Researcher: The target is a copper amine oxidase N-terminal domain-containing protein from Bacillales: MKKKYWVGIIVAMFLLGNATGAWAGSAWKEVKALFNPSLKVELNGQEIDGVKALQYNGSLYLPAKSVSDYFGLNSKLVFDNKANKLIIGGPMYVHLYDKDTANFFQIVINGNWRPSVMTDNRNLYSNYYMGVDFRLESEKGLSLDEYVKQALKNAFEYVKVNKQTNTKVAGAEAQVIDYETSDTVGKLVFIQKDSSFATLLFFVDRTRYQDKDLKEYDKIISSFNIK

The starting nanobody, numbered sequentially along its chain, is: QVQLQESGGGLEQAGDSLRLSCAASGLTGGPEYSGWFRQAPGKEREFVAYINQNDGRTYYTNSVKGRFTISRDNAKNTVYLQMNSLKPEDTAVYYCARNEYRGLPGLPESYQYWGQGTQVTVSS

The predicted pose of the binder on its target:
């Protein structure tokens, strides 16, 4: 299937409220753009009022706030004038609570990921090629080693373990497993606090991953917090 | 809403071939993976094979590699397991499964939809 598109670029730079003074002293430059007052904007089958498009240099431009609001990007739109940076959206905080131990576990993930599973003991978030499956179980009388062995019992032929390391995450005992399958590269992180066992299953499509995606895993692991 | 129906099980002799089918009904987003699992009496359910529904990549557990082939017919919304050179240790109830999100497709916990199972018995 061929995709034909000219609407792949969404950039709008209008921030109302202080334009006169900021304009005089800023890096903003005037350009000529075309405005069509009769243009209708339809998103997912619904006409959206109040969205004005500009045509400039062969491209269509839409207001960033309209796009952010419609696509649910948390509507955070911040222009940092000192850094000359536009910030859209933000990171997402994901929590699991173990009612048996009263432990509260948190990670901070990429705000562009979307949920596929959300239950009392499982949160799976991903984009089109990578993600994290965050799970929580309570098991009395198990060591971390025993829990990890049980959790992987049916996976050994399917999952190739490249490295298994004992460490600490948020001050708790943990095991980090570097793994791969025929179509996935990732990490499994098992964390024990009391009788709570938190699992982070990181996965990336083998054909699409890049070094920066591995850094995303490390960032999420570093964000793990027990409250 | 998604329903999976296995068919094609039966009694075979060692060395024979058998083809299982898994027809899906119900309307959801496209599946990410389809898989076959099996459970012998008194044992836990184990992974057999999966197929990536987006690009057709496949994987097989070692005991069936070279003998079994998973395939798909997306027009019929059906997944197949071709089982050649059957052995008595292949005797089990065979289950098909589907998921609609990324995960580890060799793990049964990664699947949200399951069929009822079809019995395959291989005599020596």
């Amino acid at each position: 299937m061929k995709k034909k598109y000219w609407v792949g670029i969404i950039v709008a730079m209008f921030l109302l409220g202080n334009a006169t003074g900021a304009w005089a002293g800023s890096a903003w430059k005037e350009v000529k753009a075309l405005f069509n007052p009769s243009l209708k904007v339809e998103l997912n089958g619904q006409e959206i009022d109040g969205v004005k498009a500009l045509q400039y240099n062969g491209s269509l431009y839409l207001p960033a706030k309209s796009v952010s609001d419609y696509f649910g990007l948390n509507s955070k739109l911040v222009f940092d004038n000192k850094a000359n940076k536009l910030i859209i959206g933000g990171p997402m905080y994901v929590h699991l609570y173990d009612k048996d131990t009263a432990n509260f576990f948190q990670i901070v993930i990429n705000g562009n990921w979307r949920p596929s599973v959300m239950t009392d003991n499982r949160n799976l978030y991903s984009n089109y090629y990578m993600g994290v499956d965050f799970r929580l179980e309570s098991e009395k009388g198990l060591s971390l080693d025993e829990y990890v062995k049980q959790a992987l019992k049916n996976a050994f032929e399917y999952v190739k373990v490249n490295k298994q390391t004992n460490t600490k995450v948020a001050g708790a005992e943990a095991q980090v497993i570097d793994y791969e399958t025929s179509d996935t590269v990732g990490k499994l992180v098992f964390i024990q606090k009391d009788s709570s066992f938190a699992t982070l299953l990181f996965f990336v499509d083998r054909t699409r991953y890049q070094d920066k995606d591995l850094k995303e895993y490390d960032k999420i692991i570093s964000s793990f917090n027990i409250k | 809403q998604v329903q999976l129906q296995e068919s094609g099980g039966g009694l075979e002799q060692a060395g024979d071939s058998l083809r299982l089918s898994c027809a899906a009904s119900g309307l959801t987003g496209g599946p990410e993976y389809s898989g076959w699992f099996r459970q012998a009496p008194g044992k836990e359910r184990e992974f057999v094979a999966y197929i990536n529904q987006n690009d057709g990549r496949t994987y097989y557990t070692n005991s069936v590699k070279g003998r079994f082939t998973i395939s798909r017919d997306n027009a019929k919304n059906t997944v197949y397991l071709q089982m050649n050179s059957l052995k008595p240790e292949d005797t089990a109830v065979y289950y098909c499964a589907r998921n609609e999100y990324r995960g580890l497709p060799g793990l049964p916990e990664s699947y949200q939809y399951w069929g009822q199972g079809t019995q395959v018995t291989v005599s020596s």

Modeller: All structures and binding effects here are model predictions, and experiments might show something different.

Researcher: What does Y50I do in the binder's CDR2?

Modeller: The mutant ranks worse than the start. It trades an aromatic ring and hydroxyl for a branched aliphatic side chain, but neither version has a reliable placement on the target, so contacts cannot explain the difference. The starting sequence remains the working design.

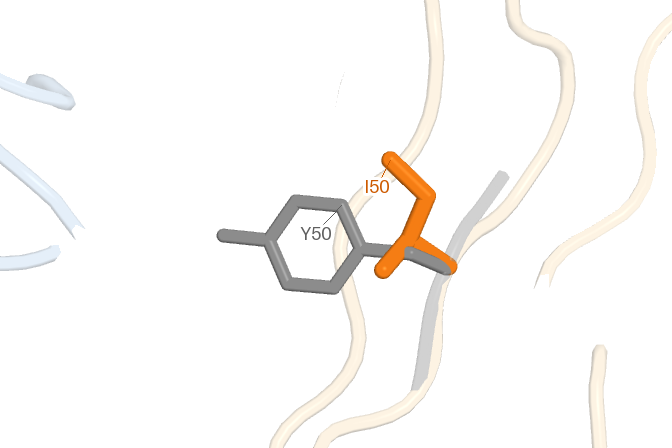
Y50I with the old binder laid onto the new pose, the old side chain gray and the new one orange, and no target residue (blue in these close-ups) near enough to draw. Each close-up shows one of several predicted models, with close polar atoms joined by dashes; the text counts only contacts that most of the models share.

Researcher: And Y101V, in CDR3?

Modeller: Predicted binding is improved, and this becomes the working design. The binder now settles into a definite position, with V101 resting against S116 on a target strand. A compact side chain may fit there more easily than tyrosine, although there is no trustworthy earlier pose to compare.

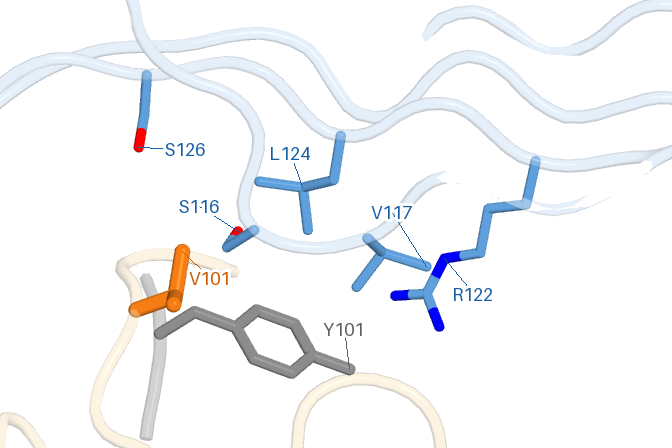
Y101V with target residues S116, V117, R122, L124 and S126.

Researcher: What about G29S/N99S/G106F?

Modeller: Computed binding goes down, so none is kept. The binder's G29 in CDR1 and N99 in CDR3 have no consistent partner, while the backbone of G106, also in CDR3, hydrogen-bonds to target Y158. The mutant's placement is uncertain. Position 106 is the natural suspect, but this combination cannot single it out.

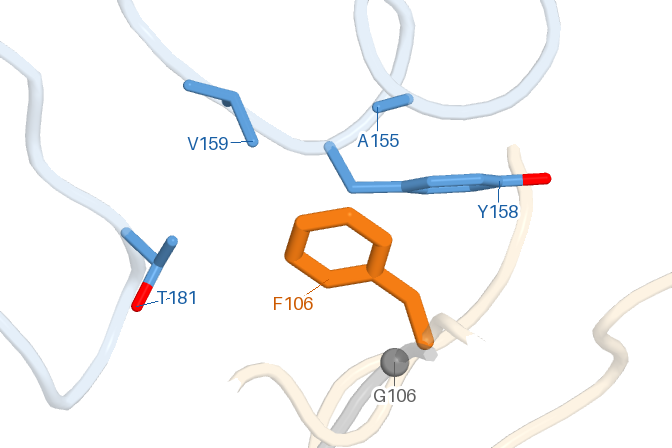
G106F with target residues A155, Y158, V159 and T181.

Researcher: How does Y33I/L107G fare?

Modeller: It ranks far worse and is set aside. In the working design, CDR1's Y33 grazes target D183 and CDR3's L107 brushes target A155 and Y158, whereas the mutant has no dependable pose. Such light contacts hardly explain so large a drop. These side chains may also help shape the binder's loops.

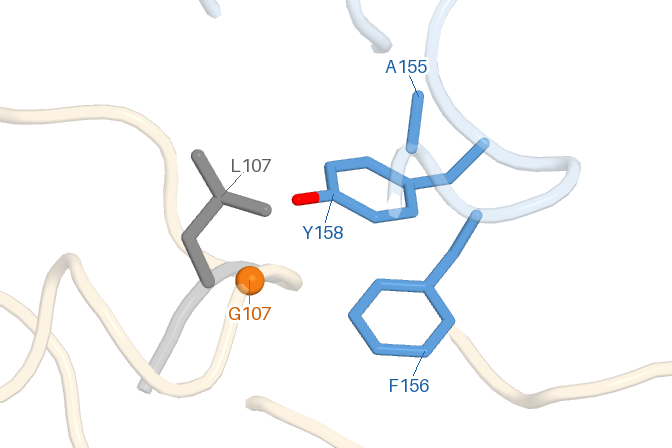
L107G with target residues A155, F156 and Y158.

Researcher: What happens with G103L in CDR3?

Modeller: Predicted binding is reduced, and the glycine stays. It lies just within reach of target T184 and F203, and with leucine the binder can no longer be placed reliably. The loop may need the small size or backbone freedom of glycine here.

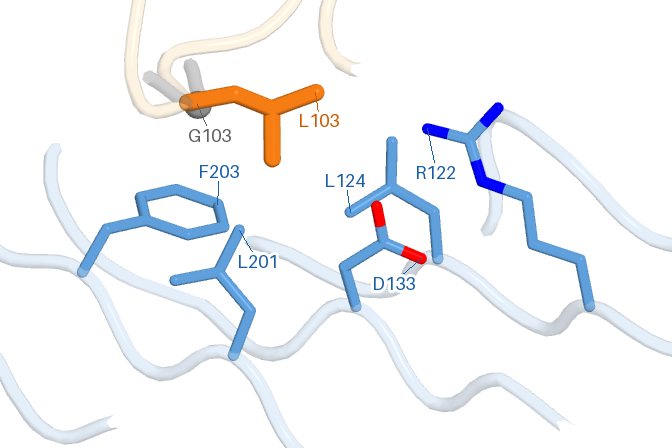
G103L with target residues R122, L124, D133, L201 and F203.

Researcher: And G106F by itself?

Modeller: It is predicted to be deleterious, so the working design stands. The pose in which the binder's G106 backbone bonds to target Y158 gives way to an uncertain one. In this sequence, the bulky ring is enough to cause a setback without the substitutions at 29 and 99.

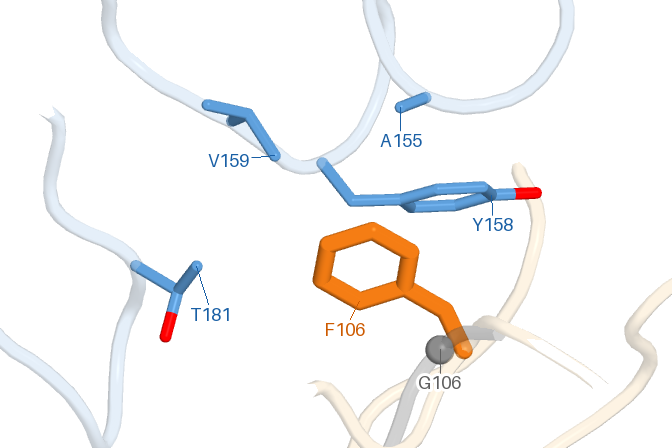
G106F with target residues A155, Y158, V159 and T181.

Researcher: What does N52R do in CDR2?

Modeller: This mutant ranks worse and is not kept. The binder's N52 makes only glancing contact with target D183. Arginine might seem a good match for that acid, but the mutant has no settled pose, and the contacts leave the result unexplained.

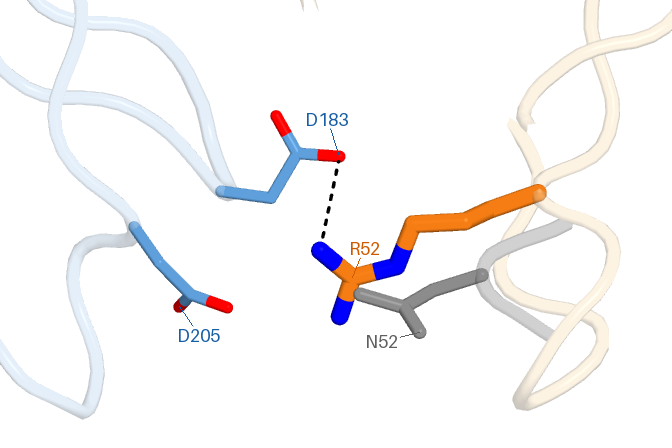
N52R with target residues D183 and D205.

Researcher: What about Y50R/R102G/E109T?

Modeller: Computed binding drops sharply, and all three are discarded. The binder's Y50 lies against target Y158 and D183 and hydrogen-bonds to S182 and D183. In CDR3, R102 rests on target F203 and forms a salt bridge with D205, while E109 just reaches target R135. Replacing them together leaves the binding position unresolved, and the loss cannot be assigned to any one.

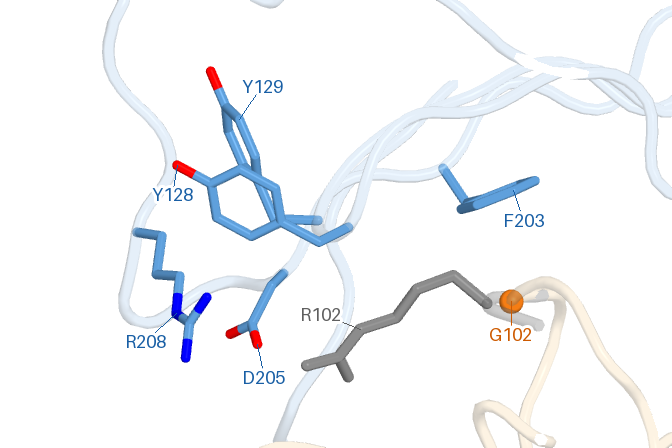
R102G with target residues Y128, Y129, F203, D205 and R208.

Researcher: How about N54D/G106F/S110Y?

Modeller: Predicted binding is improved, making this the working design. Where the binder's G106 offered a backbone hydrogen bond, F106 nestles against target A155, Y158, V159 and T181, a largely nonpolar patch suited to a ring. In CDR3, S110 had no regular partner, but Y110 lies against target L124, D133 and L201 and hydrogen-bonds to D133. Position 54 in CDR2 stays out of steady contact.

The surroundings shift too. The binder's framework residues F47 and T61 engage target Y158 as Y50 and L104 let go of it. Binder E109 gains a salt bridge to target R135, while E44 loses one to target K153. Since G106F alone ranks worse, its value appears to depend on the accompanying substitutions.

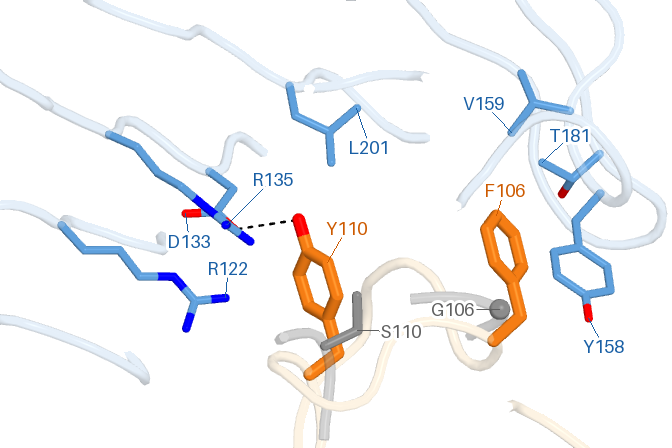
G106F/S110Y with target residues R122, D133, R135, Y158, V159, T181 and L201.

Researcher: What follows from Y33F/F106A/Y110R?

Modeller: The mutant ranks far worse, so the working design is retained. The binder's Y33 loses the hydroxyl suited to bonding with target D183, alanine removes the ring beside target Y158 and V159, and arginine puts a charge where Y110 met target L124 and L201. No reliable pose remains. Each change could plausibly contribute, but their effects are not separated.

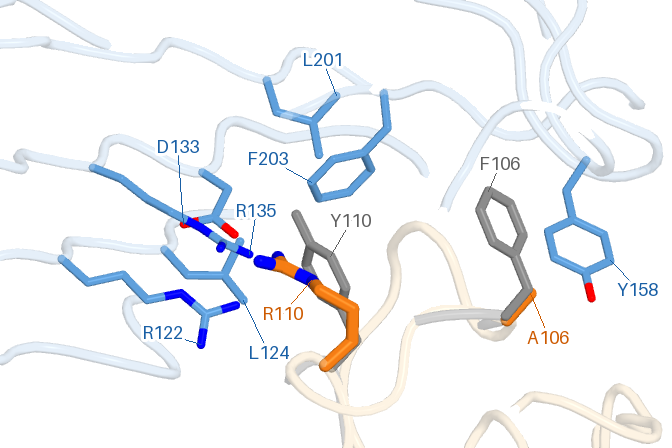
Y110R/F106A laid onto the earlier design's pose, with target residues R122, L124, D133, R135, Y158, L201 and F203.

Researcher: And E32L/Q53T/E109D?

Modeller: Computed binding goes up, and all three carry forward. Binder positions 32 in CDR1 and 53 in CDR2 have no lasting target contact before or after. D109 does what E109 did, bonding through its backbone to target R122 and lying against R135 in a salt bridge. The shorter acid evidently serves, but these unchanged contacts do not account for the gain.

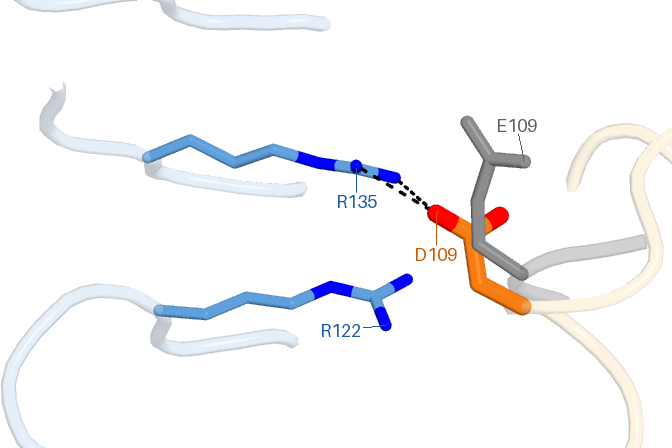
E109D with target residues R122 and R135.

Researcher: What about N52R/E100T?

Modeller: The pair is predicted to be beneficial and joins the working design. The binder's N52 hydrogen-bonded to target D183, whereas the longer, positive R52 forms salt bridges with both D183 and D205, despite the like charge of target R208 nearby. Binder Y50 also picks up a hydrogen bond to D183. Position 100 in CDR3 has no steady partner either way.

N52R alone ranks worse in the earlier background. The intervening changes may position the arginine better, or E100T may help indirectly.

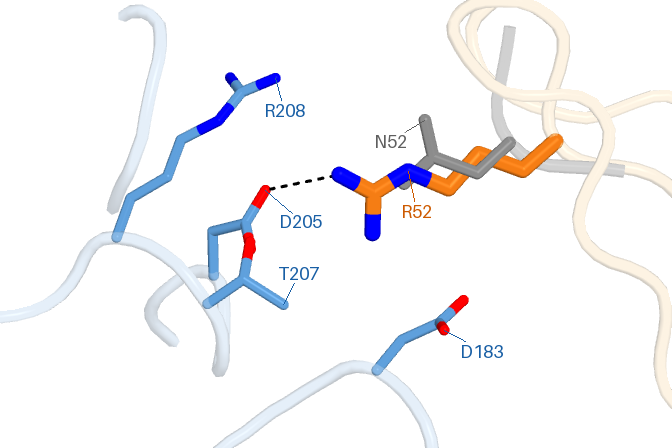
N52R with target residues D183, D205, T207 and R208.

Researcher: How does G103L behave in this background?

Modeller: Predicted binding is greatly reduced, so glycine is kept. Its faint contact with target T184 and F203 gives way to leucine pressing against L124 and F203. Meanwhile, the binder's Y33 stops resting on target D183, R52 loses its salt bridge to that residue, and V101 leaves target S116. The added bulk seems to gain local hydrophobic contact by displacing other parts of the interface.

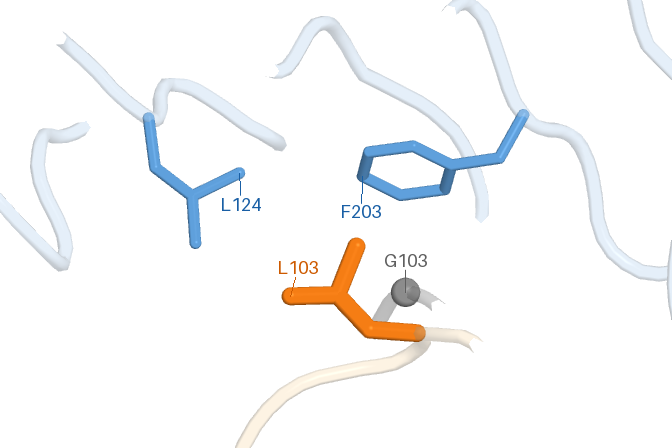
G103L with target residues L124 and F203.

Researcher: And R52N/F106Y?

Modeller: That ranks worse, and neither is adopted. The binder's N52 only skims target D183, giving up arginine's salt bridges to D183 and D205. Y106 keeps the ring's contacts with target Y158, V159 and T181 but not A155. Binder R57 moves against D183 as Y33 eases away. The lost charge pairing is a plausible cause, though the added hydroxyl at 106 may also matter.

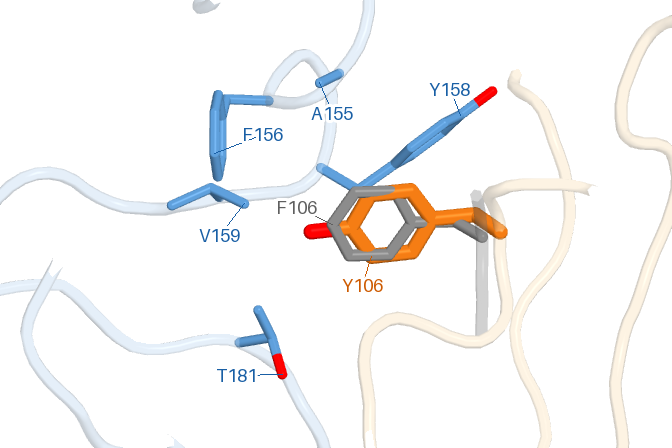
F106Y with target residues A155, F156, Y158, V159 and T181.

Researcher: What does G30S/P31I/P105G do?

Modeller: Predicted binding is essentially unchanged, and the working design stays. The binder's CDR1 positions 30 and 31 remain without regular partners, and in CDR3 the light touch of P105 on target D183 disappears. Binder Y33 loses its hydrogen bond and packing with D183, and Y50 its bond to target S182, while Y59 comes to rest on D183. Contacts around this target loop can apparently rearrange at little net cost.

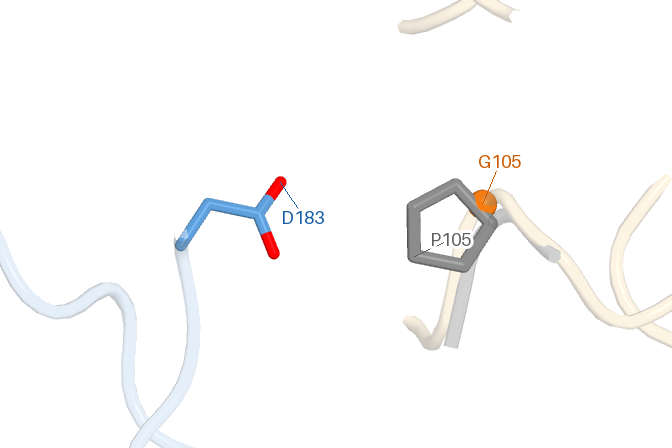
P105G with target residue D183.

Researcher: What about G29S/R102P?

Modeller: This mutant ranks better and becomes the working design. Binder position 29 still has no consistent contact. R102 lay against target F203 and D205, bonded to the Y128 backbone and formed a salt bridge with D205, but also sat near the positive R208. P102 instead tucks against target S126, Y128, Y129 and F203. Binder R52 gains a hydrogen bond to target T207 and loses its salt bridge to D183, while Y110 gains packing against target L201.

Proline plausibly suits these aromatic neighbours, stiffens CDR3 and relieves charge repulsion, although a contribution from G29S cannot be excluded.

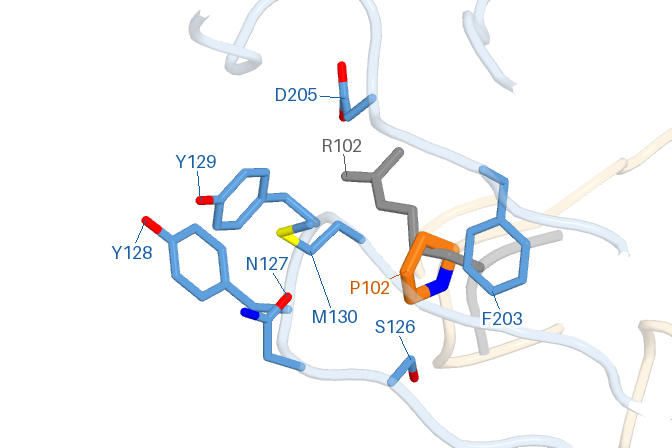
R102P with target residues S126, N127, Y128, Y129, M130, F203 and D205.

Researcher: Which design is best overall?

Modeller: That last mutant ranks far better than the start and has a confidently predicted interface. It carries G29S/E32L/N52R/Q53T/N54D/E100T/Y101V/R102P/G106F/E109D/S110Y.

Its sequence is: QVQLQESGGGLEQAGDSLRLSCAASGLTSGPLYSGWFRQAPGKEREFVAYIRTDDGRTYYTNSVKGRFTISRDNAKNTVYLQMNSLKPEDTAVYYCARNTVPGLPFLPDYYQYWGQGTQVTVSS

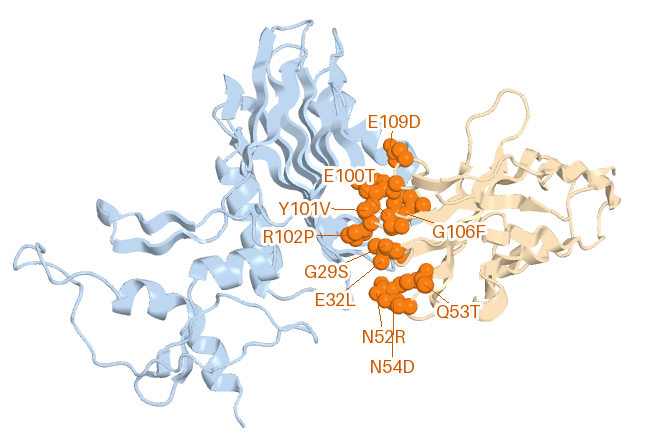
The whole final complex, with the target pale blue, the binder pale orange and side chains that differ from the start as orange spheres.

Researcher: What does this target want from a binder?

Modeller: The predictions favor a CDR3 that fits nonpolar side chains against the target's strands and loops. That means a compact V101 at target S116, P102 among target Y128, Y129 and F203, and L104 against target Y179, T184 and L201. Between them, binder position 103 is best left as glycine, whose backbone bonds to target T184. Rings are favored together at 106, beside target Y158 and V159, and at 110, where tyrosine both covers target L124, L201 and F203 and bonds to D133.

Around these, the predictions favor complementary charges: binder R52 with target D205, R57 with D183, D54 with R208, and an acid at 109 with R135. The binder's Y33 and Y50 meet the target loop around D183, while F47, Y59, T61 and N62 hold the helical patch at target E157 and Y158.

They disfavor leucine at binder position 103, isoleucine at 50 in the starting sequence, and combinations that strip several contacting aromatic or charged side chains. Background matters as well: F106 and R52 each rank worse when introduced alone early on, yet both belong to the best predicted design.